The target is a bacterial glutaredoxin family protein.

Target sequence: MADEKKVVLFALSTCPACKKTKALLNELGVEAVVVDLDTVDRESRDKLLEEVRKFNPRETFPTLVINKGEKVVVGYSDEEIREALS

Starting minibinder sequence: SPLLEEFIREFLSYAKRMFRKAGLEPSDEFIEEVKEFVEWMYEEFAEAEDPEEATEEAFYNFLFLLERYGVPVEDEEDLKELKKLMKRMMKAVQ

Co-folded model of the target and the binder:
């Protein structure tokens, strides 16, 4: 079986940069685990923020994490996202 | 930088008003997080390829920071004020 990248997107459901990132991942055919931190209960959110902090100490969104932190893209950038997934 | 320090004061002033409206007081931890957030904006805005997109990204992230400390901003005028402050910072930094 071929190895595939493990892609997690930490996002806010209402944030346009997060929506653009989701759209680009879909365009590229990338299967990602998408976590919208503004849609979960406070306890779950706090735990998820601890995970975000491991990769992005500023805890801003979107934060795209590839292969458990091998590559991290903070904010929306078409070029950086494409490069990180290539 | 005097420009960075001015905006740190403005964003802290805004945030403190939101805390008072919620009947809360900001912690030292929150104050430090705002300072770090504004420092991040200062760098990001200076290098932004798309100023409108960068401003919008910062807007939603700052609102989320306030919400994390129990201070959701729901008043339309308060939201407009924050967006105007961020747009003014973008113009000053560019």
């Amino acid at each position: 079986m071929a190895d595939e990248k493990k892609v997690v997107l930490f996002a806010l459901s209402t944030c346009p940069a997060c929506k653009k990132t989701k759209a680009l991942l879909n365009e590229l055919g990338v299967e990602a685990v998408v976590v919208d931190l503004d849609t979960v209960d406070r306890e779950s959110r706090d735990k998820l923020l601890e995970e975000v902090r491991k990769f992005n100490p500023r805890e801003t969104f979107p934060t795209l994490v590839i292969n458990k932190g091998e590559k991290v893209v903070v904010g929306y950038s078409d070029e950086e996202i494409r490069e990180a997934l290539s | 930088s005097p420009l960075l320090e001015e905006f740190i004061r403005e964003f802290l002033s805004y945030a403190k008003r939101m805390f008072r409206k919620a009947g809360l007081e900001p912690s030292d931890e929150f104050i430090e997080e705002v300072k770090e957030f504004v420092e991040w904006m200062y760098e990001e805005f200076a290098e932004a390829e798309d100023p409108e997109e960068a401003t919008e990204e910062a807007f939603y992230n700052f609102l989320f920071l306030l919400e994390r400390y129990g201070v959701p901003v729901e008043d339309e005028e308060d939201l407009k004020e924050l967006k105007k402050l961020m747009k003014r910072m973008m113009k000053a930094v560019q």

All structures and binding effects here come from computation, not from measurement.

What is the expected effect on binding of the binder mutation E57->K?

Result: It is expected to diminish binding, so the starting design remains the current lead. E57, on binder helix 3, rests against the target's A17. Lysine reverses the charge and lengthens the side chain, but the mutant cannot be placed reliably on the target, leaving the cause unclear.

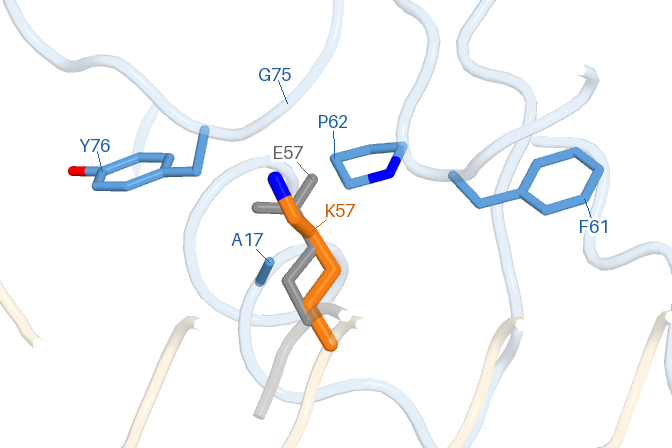
E57->K near target A17, G75 and Y76, with the old side chain in gray, the new one in orange and target residues in blue. Throughout, dashed lines are the polar contacts of just the one model drawn; the text follows the consensus of the predictions, so the two can differ.

Is E53->S predicted to strengthen the binder's hold on the target?

Result: No, predicted binding stays roughly where it was, and the lead is unchanged. E53 on binder helix 3 forms a salt bridge with target K20, which the short serine only grazes. That salt bridge apparently adds little.

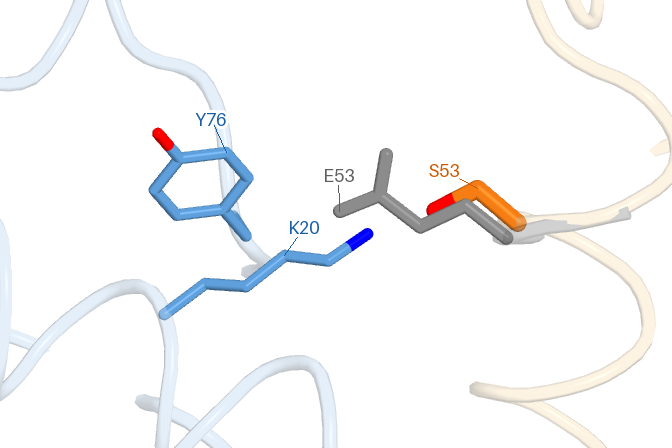
E53->S beside target K20 and Y76.

Does the Y60->H mutant bind less well than the current lead in the model?

Result: Yes, it is modelled to bind less well, and Y60 stays. This tyrosine on binder helix 3 lies across target T14, C15 and P16. The smaller, more polar histidine may cover that patch poorly, though there is no dependable structure of the mutant complex to check.

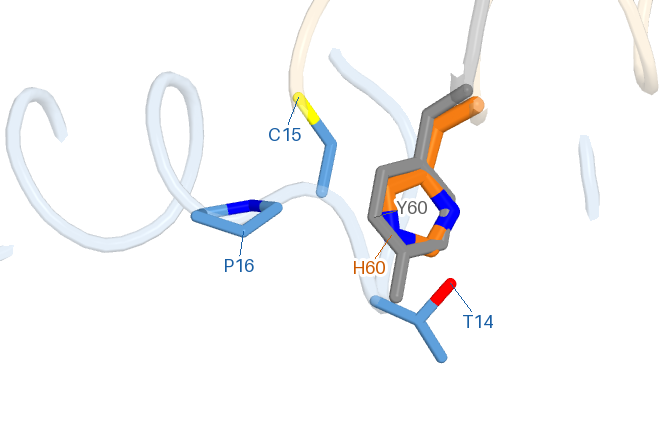
Y60->H with target T14, C15 and P16.

Is W40->N expected to bind at least as well as the current lead?

Result: Yes, its predicted binding is far better, and it becomes the lead. W40 on binder helix 2 touches target R58 and T60, while asparagine keeps only the R58 contact. Elsewhere, binder E43 and E44 gain salt bridges to target R58, and binder E57 reaches target G75. Removing the bulky ring plausibly lets the acidic side chains close around the arginine.

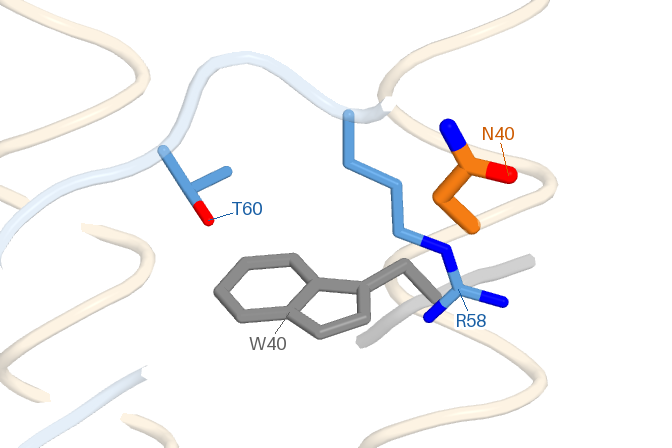
W40->N next to target R58 and T60.

What should we expect R68->W to do to binding?

Result: It is expected to diminish binding greatly and is dropped. In the lead, R68 on binder helix 3 leans on target L49. A rigid tryptophan may not fit where the flexible arginine does, but the mutant's position on the target is too uncertain to tell.

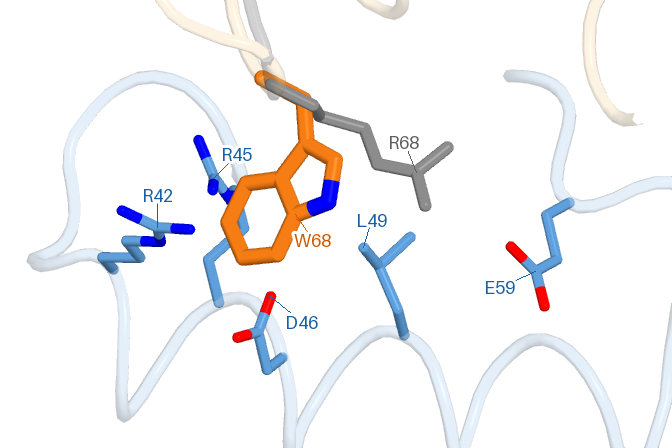
R68->W laid onto the earlier design's pose, near target R45, L49 and E59.

Does N40->R tighten the binder's modelled grip?

Result: No, predicted binding gets much weaker, so N40 stays. Arginine still touches target R58, but binder E43 loses its salt bridge to that residue, and binder E53 and E57 lose contact with target Y76 and G75, respectively. A long, positive side chain beside the target's own arginine probably disturbs how the binder sits.

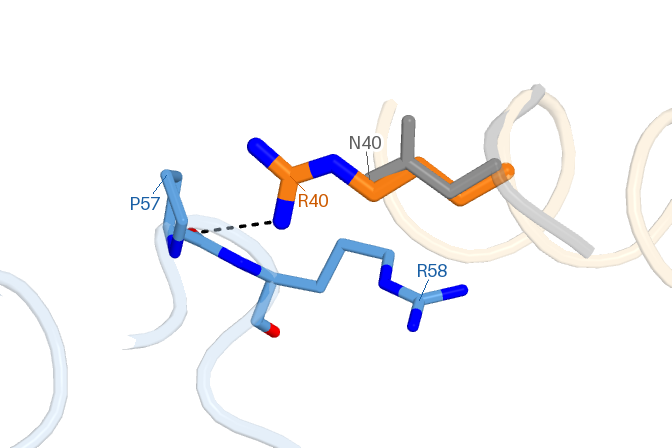
N40->R beside target P57 and R58.

Is the E53->I/N61->S mutant predicted to bind less well than the current lead?

Result: Yes, far less well by prediction, and neither mutation is kept. In the lead, binder E53 pairs with target K20 and touches Y76. Binder N61, also on helix 3, sits against target T60 and hydrogen bonds to the backbone of target F61. Serine may be too short for that bond, but with paired mutations and no trustworthy pose, the blame cannot be assigned.

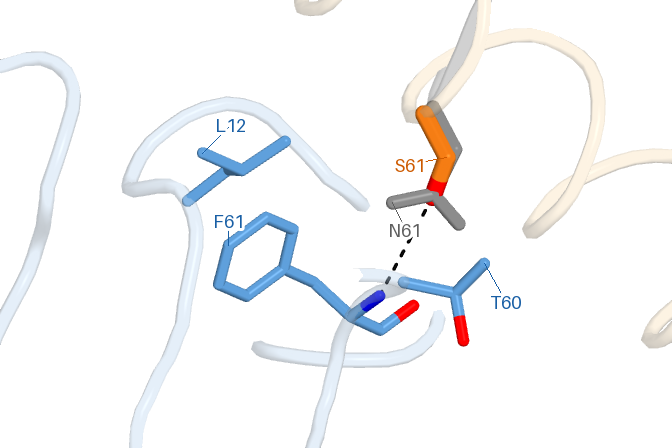
N61->S with target L12, T60 and F61.

Does E53->W/R68->M at least match the current lead's computed binding?

Result: No, the prediction falls far short, and the lead stands. These mutations replace the charged binder residues facing target K20 and Y76 at one end of the site and L49 at the other. Both replacements are hydrophobic, and no clear bound arrangement emerges to show which is less welcome.

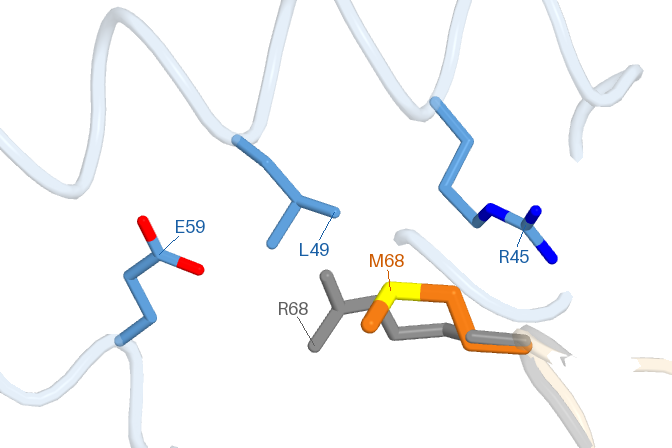
R68->M laid onto the earlier design's pose, near target R45, L49 and E59.

How is N40->Y/E43->A expected to affect binding?

Result: It is expected to diminish binding sharply, so the pair is set aside. Tyrosine keeps the asparagine's contact with target R58, but alanine gives up the salt bridge to it and makes no lasting contact of its own. The lost charge, the return of bulk at binder position 40, or both could be responsible.

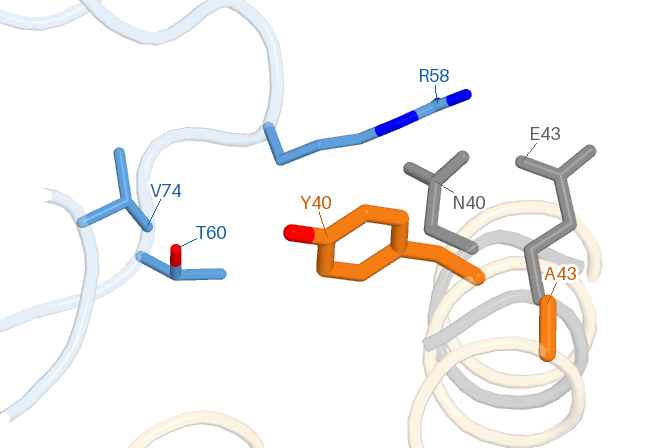
N40->Y/E43->A near target R58, T60 and V74.

Does E53->M strengthen the binder's predicted hold?

Result: Yes, computed binding strengthens, and this mutant takes the lead. Methionine trades the salt bridge with target K20 for packing against target A17, K20 and Y76. Since serine also does without that bridge, this spot seems to value a flexible, nonpolar side chain over a charge pair.

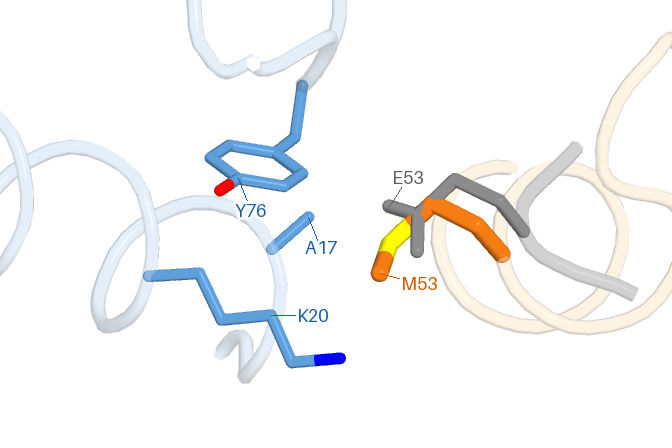
E53->M among target A17, K20 and Y76.

Is E57->D/R68->N modelled to bind less well than the current lead?

Result: Yes, predicted binding is much poorer, and both mutations are discarded. In the lead, binder E57 touches target A17 and G75 and hydrogen bonds to the backbone of Y76. The shorter aspartate engages only A17, including its backbone. Binder R68 by now contacts target R45 and L49 and forms a salt bridge with E59, whereas asparagine hydrogen bonds to target R45 and R42. Binder E44 and N61 also stop nestling against target R58 and T60, respectively. The new hydrogen bonds apparently cannot make up for the lost reach.

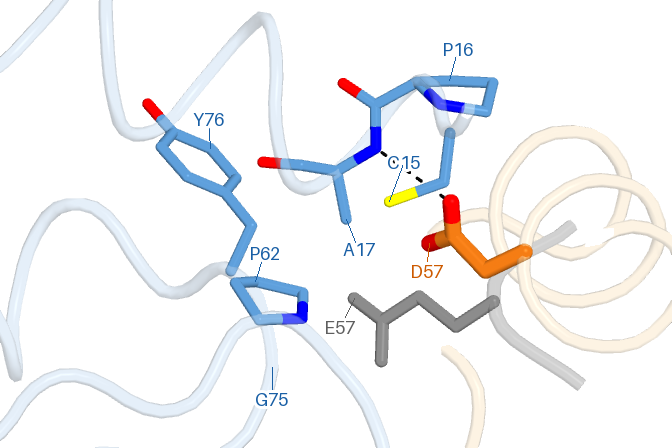
E57->D near target A17, G75 and Y76.

With the current lead's predicted binding as the bar, does Y60->F clear it?

Result: No, it is predicted to fall far short, and tyrosine stays. Phenylalanine lacks only the hydroxyl group and covers the same target residues, T14, C15 and P16. The hydroxyl seems to matter, but the contacts do not explain why.

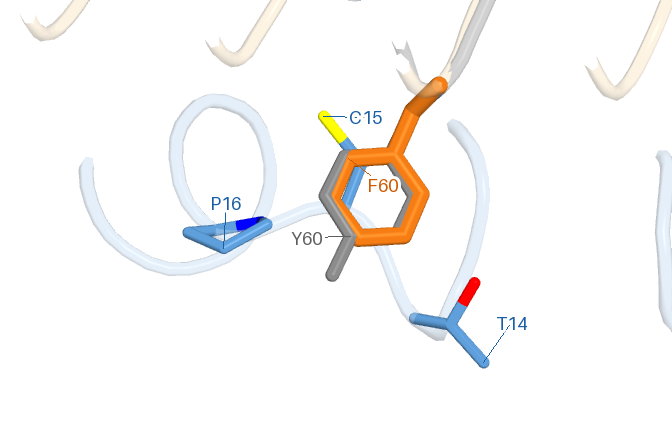
Y60->F against target T14, C15 and P16.

What is the expected effect of E43->R/Y60->H on binding?

Result: A large loss is expected, so the lead is unchanged. Arginine at binder position 43 forfeits the salt bridge with target R58 and finds no stable partner. Histidine reaches target C15 and P16 but not T14, and binder R68 no longer rests on target R45. Y60->H is already unfavorable alone in the starting design, though its share of this loss is unknown.

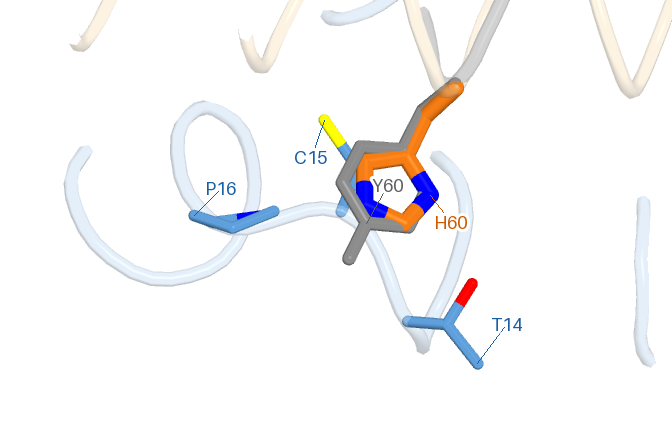
Y60->H beside target T14, C15 and P16.

Is E56->W computed to give the binder a firmer hold?

Result: No, computed binding gets far weaker, and E56 is retained. This glutamate on binder helix 3 lies against target P16. Aromatic rings often stack well on proline, yet this mutant settles into no reliable pose. Excess bulk or the missing negative charge might be the reason.

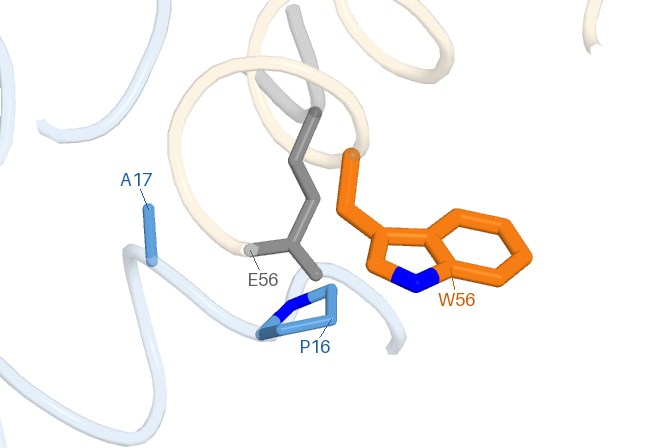
E56->W next to target P16 and A17.

Does the prediction have E33->K binding less well than the current lead?

Result: No, it is predicted to bind better and becomes the lead. E33 on binder helix 2 has no consistent contact with the target, while lysine forms a salt bridge with target E59. That attraction probably outweighs the side effects: binder R68 comes close to the similarly charged target R53, and binder E44 loses its packing against target R58.

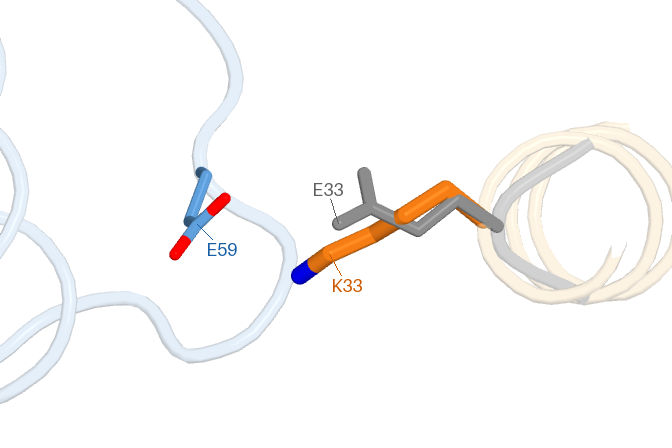
E33->K with target E59.

Is E57->I/E67->F at least the equal of the current lead in modelled binding?

Result: Yes, it is predicted to surpass the lead, and both mutations carry forward. Isoleucine keeps the contacts with target A17 and G75 but gives up the hydrogen bond to the backbone of Y76. Farther along binder helix 3, E67 only brushes target R45, whereas phenylalanine lies against both D38 and R45. Added nonpolar packing is a plausible explanation, though neither mutation is tested alone.

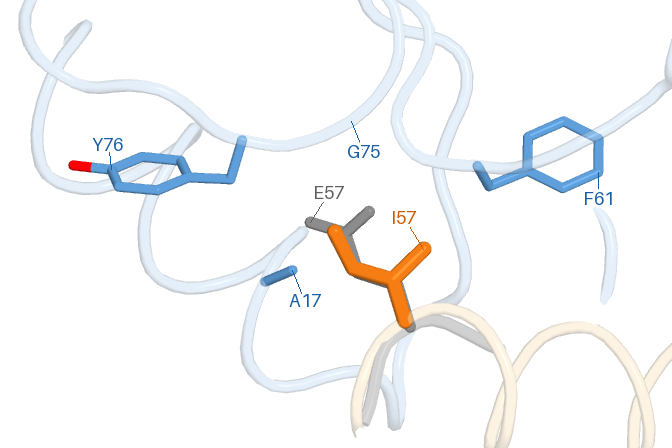
E57->I among target A17, F61, G75 and Y76.

What is M53->L expected to do to binding?

Result: It is expected to have essentially no effect, so the lead keeps M53. Methionine at this point touches target K20 and Y76, and leucine touches only Y76. Once again, contact with target K20 looks dispensable.

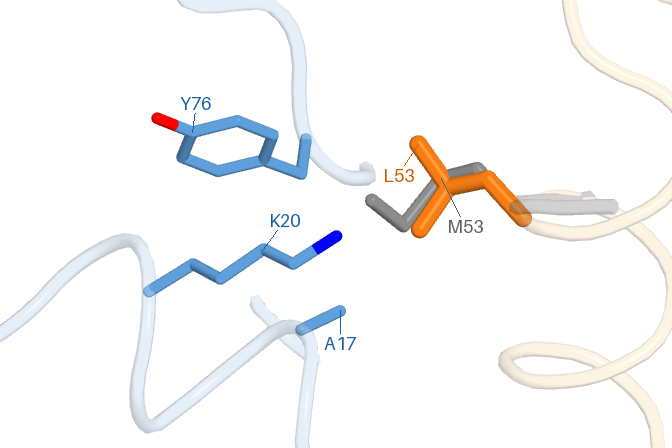
M53->L near target A17, K20 and Y76.

Does M53->Y/I57->Q strengthen the binder's hold in the model?

Result: No, modelled binding gets weaker, and the lead stands. Tyrosine leaves target K20, touches A17 and Y76, and hydrogen bonds to the Y76 backbone. Glutamine swaps the contacts with target A17 and G75 for a hydrogen bond to the backbone of target F61. Binder K33 also ends up near the positive target R53. Lost packing or charge repulsion may outweigh the new bonds.

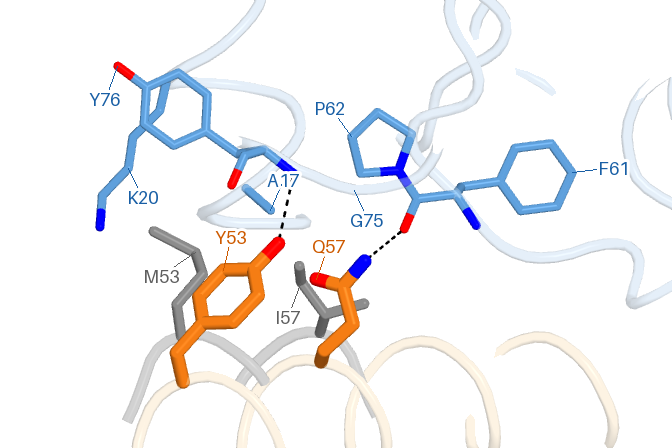
M53->Y/I57->Q with target A17, K20, F61, G75 and Y76.

The best design overall carries E33->K/W40->N/E53->M/E57->I/E67->F. It is predicted to bind far better than the starting design, and its interface is modelled with confidence.

Final sequence: SPLLEEFIREFLSYAKRMFRKAGLEPSDEFIEKVKEFVENMYEEFAEAEDPEMATEIAFYNFLFLLFRYGVPVEDEEDLKELKKLMKRMMKAVQ

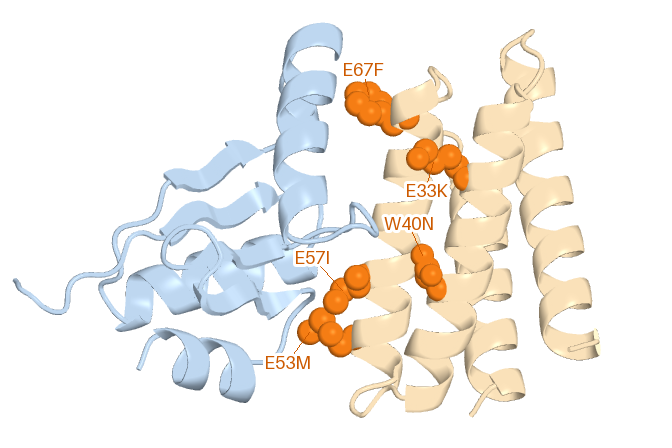
The whole final complex, with the target in pale blue, the binder in pale orange and the side chains that differ from the start as orange spheres.

For this target, the predictions favor a binder whose helix 3 carries most of the interface. They prefer tyrosine at binder position 60, over target T14, C15 and P16, to histidine or even phenylalanine. Binder N61 supplies a hydrogen bond to the target's F61 backbone, and binder F64, never varied here, sits among target L12, L37, D38, R45 and F61. Methionine or leucine suits binder position 53, beside target Y76. Binder I57 and F67 are favored as a pair, the former against target A17 and G75 and the latter against D38 and R45. Binder E56 and R68 are best left in place, as every mutant that alters either fares much worse.

On binder helix 2, the predictions favor surrounding target R58 with a compact, polar N40 and the acidic E43 and E44. Lysine is preferred to glutamate at binder position 33, although its salt bridge to target E59 is not among the final design's contacts.

The changes they discourage are bulky or positive side chains facing target R58, tryptophan at binder position 56 or 68, and lysine at 57. They also give little support to trading packing for new hydrogen bonds, since both double mutants that give up contact with target G75 while forming such bonds are predicted to bind less well.